Biochemist: What surface of the target does this antibody Fv cover?

Structural biologist: A mostly helical face of the transcription antitermination protein NusB, from a Rhodospirillaceae bacterium, where nonpolar side chains sit among polar and charged ones. The structures and outcomes we discuss all come from computer models assessed at the interface, not from measurement.

Biochemist: Here are the sequences, numbered sequentially along each chain.

Target: MTQQNEKATGGSFAAKRLTRLVAVQALYQASYDEEDLGTILKRCLSESDAILNDEESGGERIGEKPDAQLLSQITQGVTQHRAALEEILAGALSEKFSAGRMEILLKTILLAGVFELHHHAEIPAGVIISDYVDVTHAFFNTKEPGLVNAVLDRLAKALRS

Starting design: VH: EVQLVESGGGLVKPGGSLKLSCAASGFGNFLTLISWVRQTPEKRLEWVATIMLIIDNIYYPDSVKGRFTISRDNAKNSLYLQMSSLRSEDTAMYYCARLLLFGGGNYFFYYWGQGTSVTVSS VL: EIVLTQSPALMAASPGEKVTITCSVSLSVDRLRLFWYQQKSETSPKPWIYGTSNLASGVPVRFSGSGSGTSYSLTISSMEAEDAATYYCQQGTVDTYTFGGGTKLEIK

Modelled complex:
């Protein structure tokens, strides 16, 4: 009767988490490059595929390929709706982000999370929040994962019923 | 193919300095963390420095903080460990290693170089 | 700081014996954060088991890993001469990495 709360290794959850990770990195790099987003995405995908396809990583492939449709939806959606997303995010924060690399990456994670909470109503908010907290753990291990969780949870309540 | 080749080890007196190099190839900046890990004569493995290439975040344990500096030179595909104020307990084989991510924020040392030996002795 | 304590520090086993090496973690960790390495003389460590129970490529199926919380183990169901090596556990996040002290396993 009681289900395990452990995440399954492999499968579609790993692929979508990888997709969100690639999206965040691509959007972050686009903040500093005049290169077009498509070129940045191709490079991020090539590098992520090489890591995931390394045969010395244990033989099991967990979420080996990003979901191309989801990746496009997130990266294009954040780019198209940037001003509105920043306004939503600013309303949930007490302080503005600085121009530092760490703070711009954290802001990018939050913008992608807010985008999906607002525009991907078919995806449960808990799944979105959990995945962006996991993405945050790839880069930060102190206060930032808790901040992402708290901000996205607050915004999920405001943006969804 | 990921390749990591360490160099620059040698004999140095206590209080001295030494700069280790790691020629690193076969990867880009996506989720690329590279570390220095040392193995003491007692065969203990100890992490000494990590750099995350995309945002240049750098981490050290307290045991070397302030004495060791990790840096990189992208034009040369190289990582460096500048060691200063060296002590006898810094004697070790120094490895350059690339980390992989497993799950949501769990890292392990997947690719290892062959190591370069550092001896700190009077 | 999280401390990993391995037991025993040294052991020997005859061919065919079951071997169990333990790694005790000072604070409970996610089992996906626990890794094992094998190191033979004059070589660098090799990834052996990742995420507590997933064998690295080329690792014989006689090896297994288990555990959760503060207690983890590596098991060899039937010792072979080639398994003589030093085994290390490790945990790590983006900013902190800790190794156990190692278990030297010898063949009798």
């Amino acid at each position: 009767m009681t289900q395990q709360n452990e995440k399954a290794t492999g499968g579609s959850f790993a692929a979508k988490r990888l997709t969100r990770l690639v999206a965040v990195q691509a959007l972050y790099q686009a903040s500093y490059d005049e290169e077009d987003l498509g070129t940045i995405l191709k490079r991020c995908l090539s590098e992520s595929d090489a890591i995931l396809n390394d045969e010395e990583s244990g033989g099991e492939r967990i979420g080996e390929k990003p979901d191309a449709q989801l990746l496009s939806q997130i990266t294009q959606g954040v780019t198209q709706h940037r001003a509105a997303l920043e306004e939503i995010l600013a309303g949930a924060l007490s302080e503005k982000f600085s121009a530092g690399r760490m703070e711009i990456l954290l802001k990018t994670i939050l913008l992608a999370g807010v985008f999906e909470l607002h525009h991907h109503a078919e995806i449960p908010a808990g799944v979105i929040i959990s995945d962006y907290v996991d993405v945050t753990h790839a880069f930060f291990n102190t206060k930032e994962p808790g901040l992402v969780n708290a901000v996205l949870d607050r915004l999920a309540k405001a943006l969804r019923s | 193919e990921v390749q990591l080749v360490e160099s620059g080890g040698g004999l140095v007196k206590p209080g001295g300095s030494l700069k280790l190099s790691c020629a690193a190839s076969g990867f880009g900046n996506f989720l690329t963390l590279i570390s220095w890990v040392r193995q003491t004569p007692e065969k203990r493995l100890e992490w000494v420095a990590t750099i995350m290439l995309i945002i240049d975040n750098i981490y050290y344990p307290d045991s070397v903080k302030g004495r060791f500096t990790i840096s990189r030179d992208n034009a040369k595909n190289s990582l460096y460990l500048q060691m200063s104020s060296l002590r006898s307990e810094d004697t070790a084989m120094y490895y350059c290693a690339r980390l992989l991510l497993f799950g949501g924020g769990n890292y392990f040392f997947y690719y290892w170089g062959q190591g370069t030996s550092v001896t700190v002795s009077s | 700081e999280i401390v990993l304590t391995q037991s025993p520090a040294l052991m020997a086993a005859s061919p065919g014996e079951k071997v169990t090496i333990t790694c005790s973690v000072s604070l409970s960790v996610d089992r996906l954060r626990l890794f094992w390495y094998q190191q033979k003389s004059e070589t660098s460590p090799k990834p052996w088991i990742y995420g507590t129970s997933n064998l690295a490529s080329g690792v014989p199926v006689r090896f297994s890993g288990s555990g959760s919380g503060t207690s983890y183990s590596l098991t060899i169901s039937s010792m072979e001469a080639e398994d003589a090596a030093t085994y290390y556990c490790q945990q790590g996040t983006v900013d902190t990495y800790t190794f156990g002290g190692g278990t030297k396993l010898e063949i009798k």

The first mutant is heavy Leu31→Thr, in CDR-H1, where the leucine rests against the target's Leu21 and Phe139. What happens?

Structural biologist: Predicted affinity is much lower, and the complex cannot be placed reliably. Threonine is shorter and partly polar, so it probably fails to fill that greasy spot.

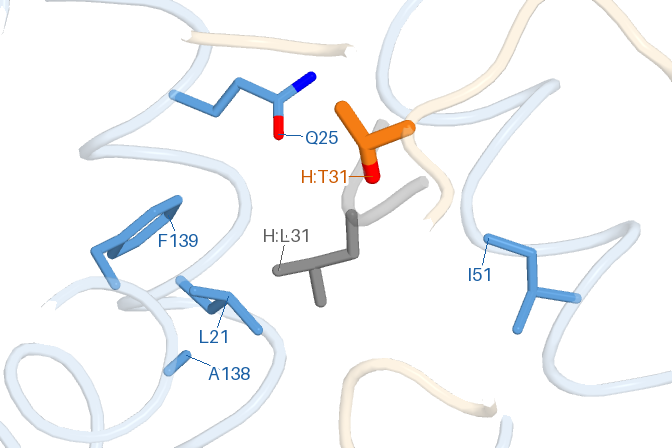
Heavy Leu31→Thr laid onto the earlier pose near target Leu21, Gln25 and Phe139, with the old side chain gray, the new one orange and target residues blue. Only one of the repeated predictions is pictured each time, with dashes for its possible hydrogen bonds; the description keeps to bonds found in a majority of the models.

Biochemist: What about heavy Met52→Trp/Arg98→Tyr? The CDR-H2 methionine lies against target Phe139, and the CDR-H3 arginine against target Ile51.

Structural biologist: This gives far lower predicted affinity and no trustworthy pose. Rigid rings may not fit where flexible chains did, but either swap could be responsible.

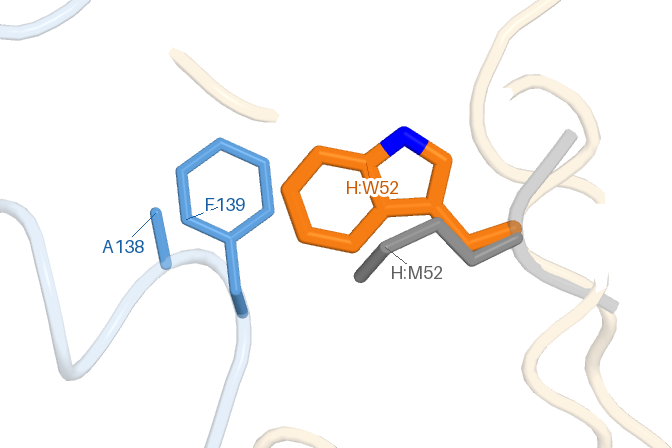
Heavy Met52→Trp laid onto the earlier pose beside target Ala138 and Phe139.

Biochemist: Heavy Phe30 contacts the target's Val22, Gln25, Glu47 and Ser48, and hydrogen-bonds to Glu47 through its backbone. How does Phe30→His fare?

Structural biologist: Predicted affinity drops sharply, and the binding position is uncertain. Histidine keeps a ring but is much more polar, which likely suits the patch around Val22 poorly.

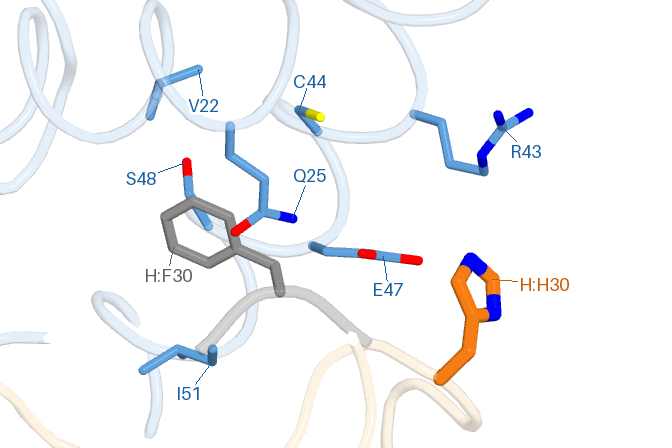
Heavy Phe30→His laid onto the earlier pose among target Val22, Gln25, Glu47 and Ser48.

Biochemist: Next is heavy Gly28→Leu/Gly105→Arg. Gly28 in CDR-H1 grazes target Glu47, and Gly105 in CDR-H3 grazes His137 and Ala138.

Structural biologist: The pair has much lower predicted affinity, with no dependable pose. Glycine permits close approaches and unusual backbone turns, so a large side chain might disrupt either loop.

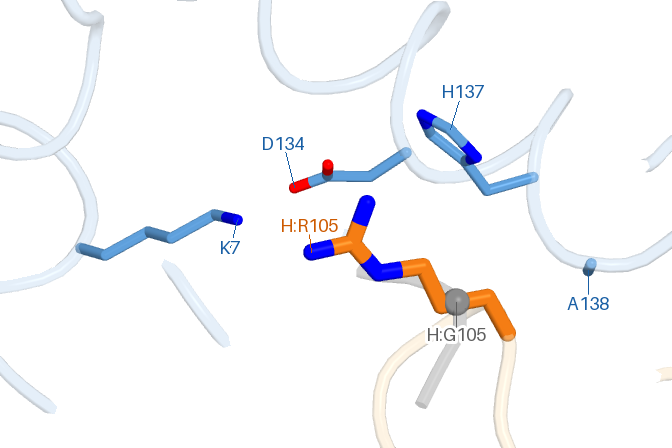
Heavy Gly105→Arg near target Asp134, His137 and Ala138.

Biochemist: And heavy Ile54→Leu, in CDR-H2? The isoleucine sits against target Tyr28 and Gln29.

Structural biologist: Predicted affinity is higher, and this becomes the working design. Leucine keeps those contacts and also reaches the target's Gln25 and Phe139. Branching farther from the backbone seems to let it cover more surface.

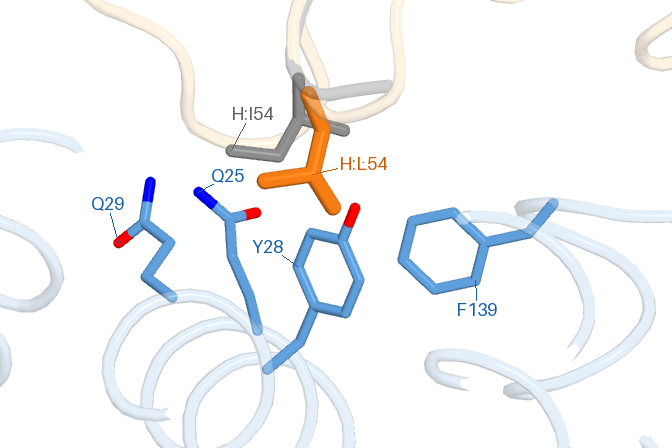
Heavy Ile54→Leu with target Gln25, Tyr28, Gln29 and Phe139.

Biochemist: Now heavy Tyr110→His/light Asp95→Tyr. The CDR-H3 tyrosine brushes target Asp54 and Ser57, while the CDR-L3 aspartate nestles against target Asn141 and hydrogen-bonds to it.

Structural biologist: Against the working design, predicted affinity is far lower, and the pose is unreliable. Replacing Asn141's compact partner with a bulky ring is a plausible cause, though the histidine may contribute.

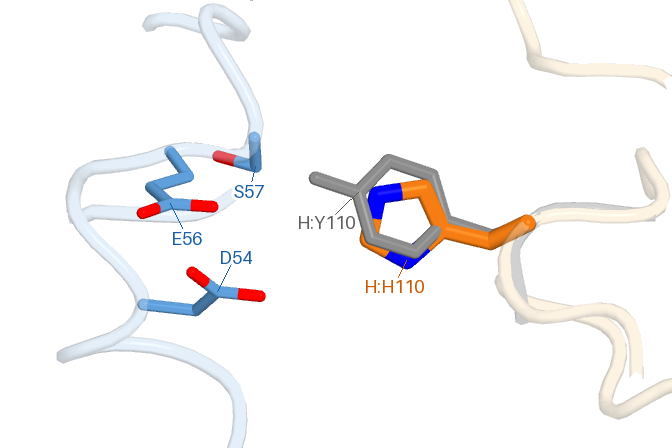
Heavy Tyr110→His laid onto the earlier pose near target Asp54, Glu56 and Ser57.

Biochemist: What of heavy Tyr107→Val/Tyr111→His, both in CDR-H3? Tyr107 lies on target Ala138 and hydrogen-bonds to its backbone, and Tyr111 hydrogen-bonds to target Asp54.

Structural biologist: Much lower predicted affinity results. Val107 finds no lasting contact, and His111 only skims target Glu56. The binder shifts, and heavy Phe30 trades the target's Leu21, Val22 and its backbone bond to Glu47 for Cys44. The tyrosines' reach and hydroxyls probably help hold the pose, though their shares cannot be separated.

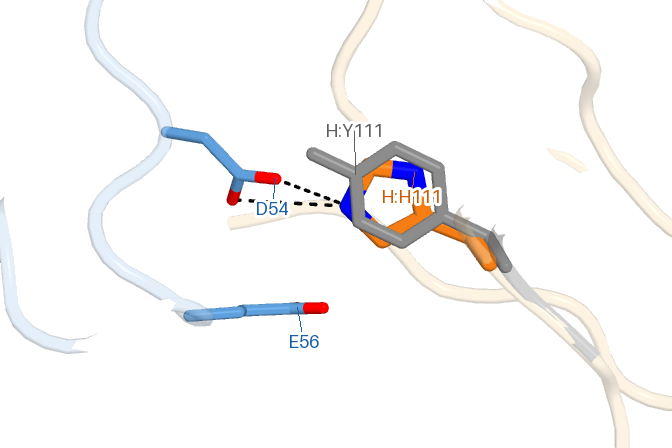
Heavy Tyr111→His near target Asp54 and Glu56.

Biochemist: Heavy Asn29, in CDR-H1, makes a backbone hydrogen bond to target Glu47. What does Asn29→Ser do?

Structural biologist: Predicted affinity is essentially unchanged, so the asparagine stays. Serine keeps that bond, adds a backbone bond to target Gln25, and bonds to Glu47 through its side chain. The extra bonds bring no clear gain, perhaps because they only replace bonds to water.

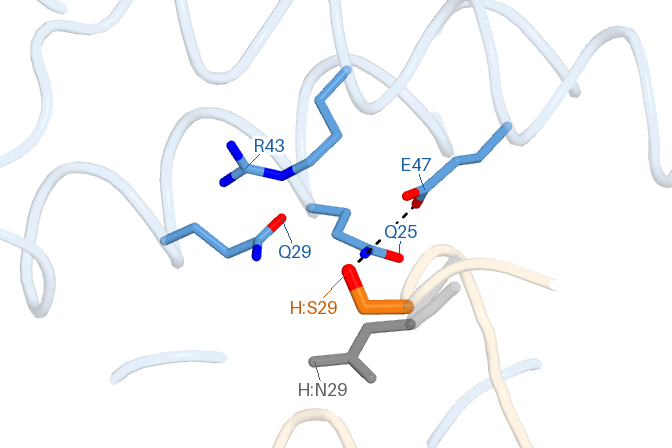
Heavy Asn29→Ser near target Gln25, Gln29, Arg43 and Glu47.

Biochemist: Then comes heavy Leu54→Ile/light Val29→Asp. The leucine touches target Gln25, Tyr28, Gln29 and Phe139, and the CDR-L1 valine has no consistent contact.

Structural biologist: Predicted affinity rises, making this the working design. Ile54 retreats to Tyr28 and Gln29, and light Asp29 has no consistent contact either. The pose moves, bringing heavy Glu1 against target Glu56 and adding backbone bonds from heavy Asn29 to target Gln25 and from heavy Leu101 to target Ser12. Since this is simply the starting design plus light Asp29, the aspartate accounts for the gain over the start. Its effect appears indirect, and its contacts do not explain it.

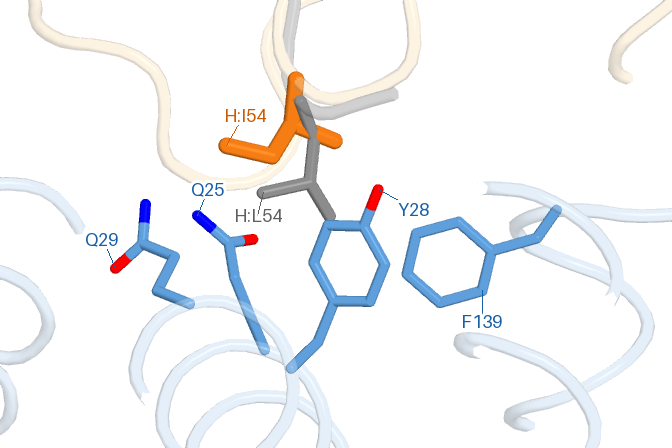
Heavy Leu54→Ile with target Gln25, Tyr28, Gln29 and Phe139.

Biochemist: How about heavy Gly103→Ser/Gly105→Glu, in CDR-H3? Gly103 lightly touches target Ser12 and Asp134, and Gly105 does the same with Asp134 and His137.

Structural biologist: Here predicted affinity is lower. Glu105 meets target His137 and hydrogen-bonds to it, and Ser103 grazes target Phe13, but the binder shifts, pulling heavy Arg98 off target Ile51 and heavy Glu1 off Glu56. The loop may need its glycines' flexibility, which would also fit the earlier Arg105 mutant, although neither tests one position alone.

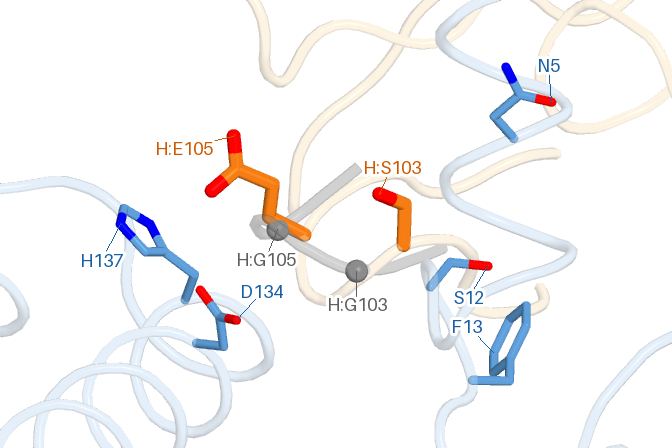
Heavy Gly103→Ser/Gly105→Glu near target Ser12, Phe13, Asp134 and His137.

Biochemist: Take heavy Phe102→Gly/light Tyr50→Phe. The CDR-H3 phenylalanine covers target Gly11 and Ser12, and the framework tyrosine hydrogen-bonds to the backbone of target Gly10.

Structural biologist: Predicted affinity goes down. Neither new residue keeps a steady hold on the target, and in the altered pose heavy Asn29 loses its bond to Gln25. One swap removes a ring and the other a hydroxyl, so both may weaken the grip on the target's N-terminal stretch.

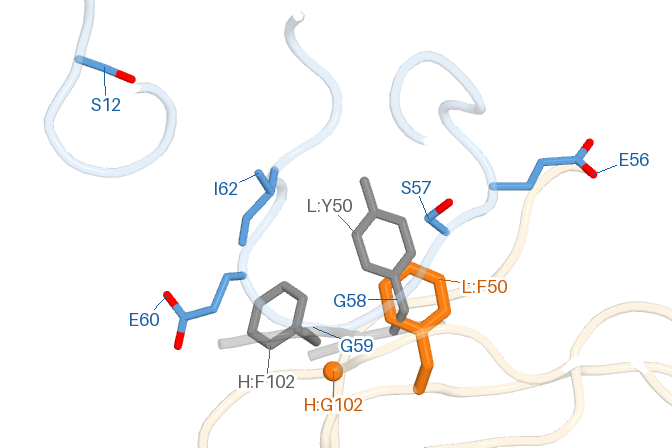
Heavy Phe102→Gly/light Tyr50→Phe with target Ser12, Glu56, Ser57, Glu60 and Ile62.

Biochemist: Heavy Asn29 in the working design now has backbone bonds to both target Gln25 and Glu47. What does Asn29→Ser do in this setting?

Structural biologist: It leaves predicted affinity about level and is not kept. Serine preserves those bonds and adds one to target Gln29, while heavy Leu101 loses touch with target Ser12 and Ala138. The backbone seems to do the main work here, with either small neutral side chain acceptable.

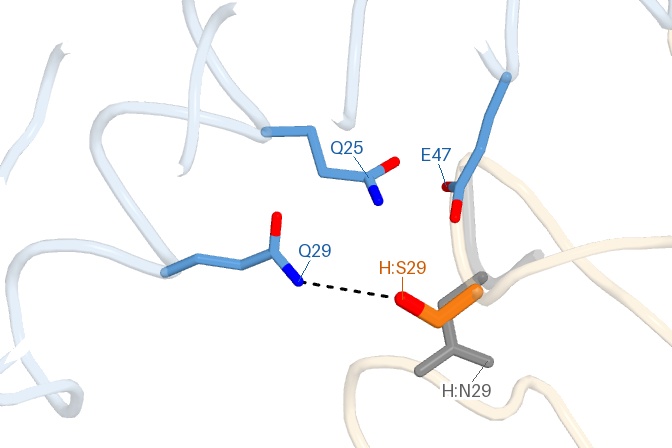
Heavy Asn29→Ser near target Gln25, Gln29 and Glu47.

Biochemist: What about heavy Phe30→Ile/light Asn54→Gln? The phenylalanine now spans target Leu18, Leu21, Val22, Gln25, Glu47 and Ser48, and the CDR-L2 asparagine just brushes target Gly10.

Structural biologist: This mutant has higher predicted affinity and takes over as the working design. Ile30 settles against target Val22, Cys44 and Ser48, keeping the backbone bond to Glu47, while light Gln54 grazes target Arg61. As the pose shifts, heavy Asn29 gains target Arg43 and heavy Ile55 gains Phe139, though heavy Ile54 leaves Tyr28. Heavy Glu1 also moves away from the like-charged Glu56. A smaller residue that stays nonpolar, unlike histidine, may seat the loop better, but the glutamine could share the credit.

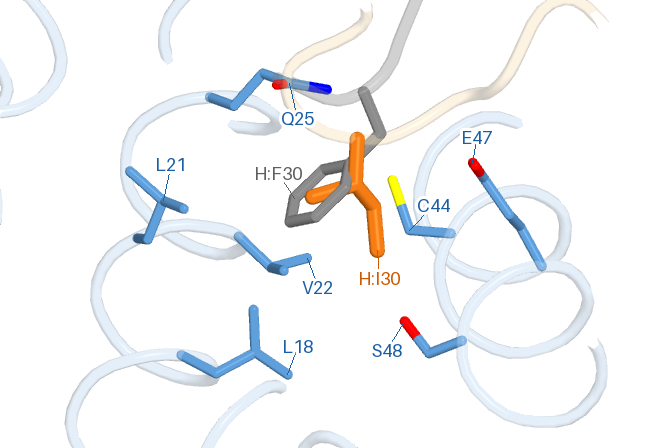
Heavy Phe30→Ile among target Leu18, Leu21, Val22, Cys44, Glu47 and Ser48.

Biochemist: And heavy Asn29→Asp/light Tyr50→Lys? The asparagine lies against target Arg43, Cys44 and Glu47, with hydrogen bonds to Gln25, Arg43 and Glu47. The tyrosine now rests on target Glu60 and Ile62, hydrogen-bonding to Glu60.

Structural biologist: Lower predicted affinity follows. Light Lys50 forms a salt bridge with Glu60, but heavy Asp29 keeps only a glancing contact with Glu47. The binder moves, separating heavy Leu31 from target Phe139 and heavy Leu100 from Ile62. Repulsion by Glu47 would explain why aspartate loses bonds that neutral serine kept, though losing the tyrosine ring may matter too.

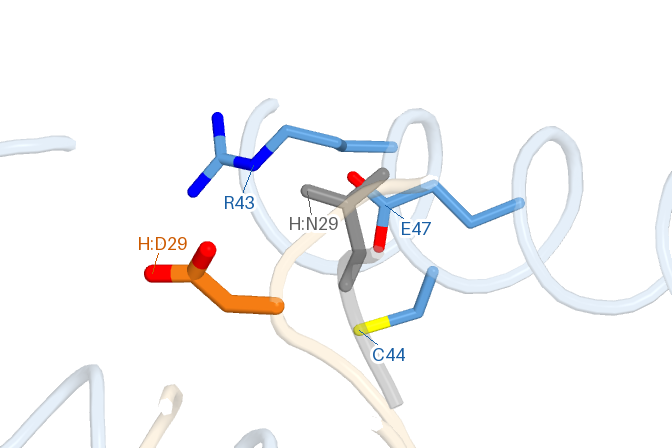
Heavy Asn29→Asp beside target Arg43, Cys44 and Glu47.

Biochemist: So which design is best overall?

Structural biologist: The one carrying heavy Phe30→Ile/light Val29→Asp/light Asn54→Gln, with heavy position 54 back at isoleucine. Its predicted affinity is far higher than the starting design's, and its interface is modelled with confidence.

Final design: VH: EVQLVESGGGLVKPGGSLKLSCAASGFGNILTLISWVRQTPEKRLEWVATIMLIIDNIYYPDSVKGRFTISRDNAKNSLYLQMSSLRSEDTAMYYCARLLLFGGGNYFFYYWGQGTSVTVSS VL: EIVLTQSPALMAASPGEKVTITCSVSLSDDRLRLFWYQQKSETSPKPWIYGTSQLASGVPVRFSGSGSGTSYSLTISSMEAEDAATYYCQQGTVDTYTFGGGTKLEIK

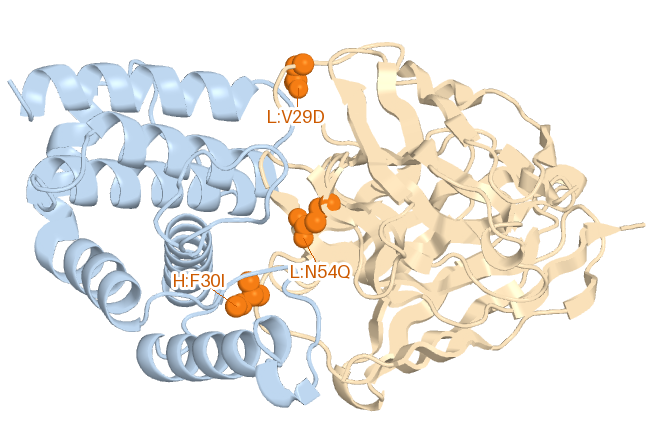
The whole final complex, with the target pale blue, the binder pale orange and side chains that differ from the start as orange spheres.

Biochemist: What does this target want from a binder?

Structural biologist: The predictions favor nonpolar side chains on its helical face: isoleucine at heavy 30 by Val22 and Cys44, leucine at heavy 31 by Leu21 and Phe139, and leucine or isoleucine at heavy 54 by Gln29. Heavy 29 suits a small neutral residue whose backbone can bond to Gln25 and Glu47, and light 29 favors aspartate, apparently indirectly.

On the weaker evidence of paired swaps, they favor keeping heavy Met52 on Phe139, heavy Arg98, which ends up salt-bridged to Glu47, and heavy Phe102. The same goes for heavy Tyr107 on Ala138, heavy Tyr110 and light Tyr50 on Glu60 and Ile62, heavy Tyr111, and light Asp95 at Asn141.

They disfavor polar replacements at heavy 30 and 31, and probably also an acid beside Glu47 or side chains in place of the heavy-chain loop glycines. A new hydrogen bond or salt bridge is not enough to raise predicted affinity when the surrounding contacts slip.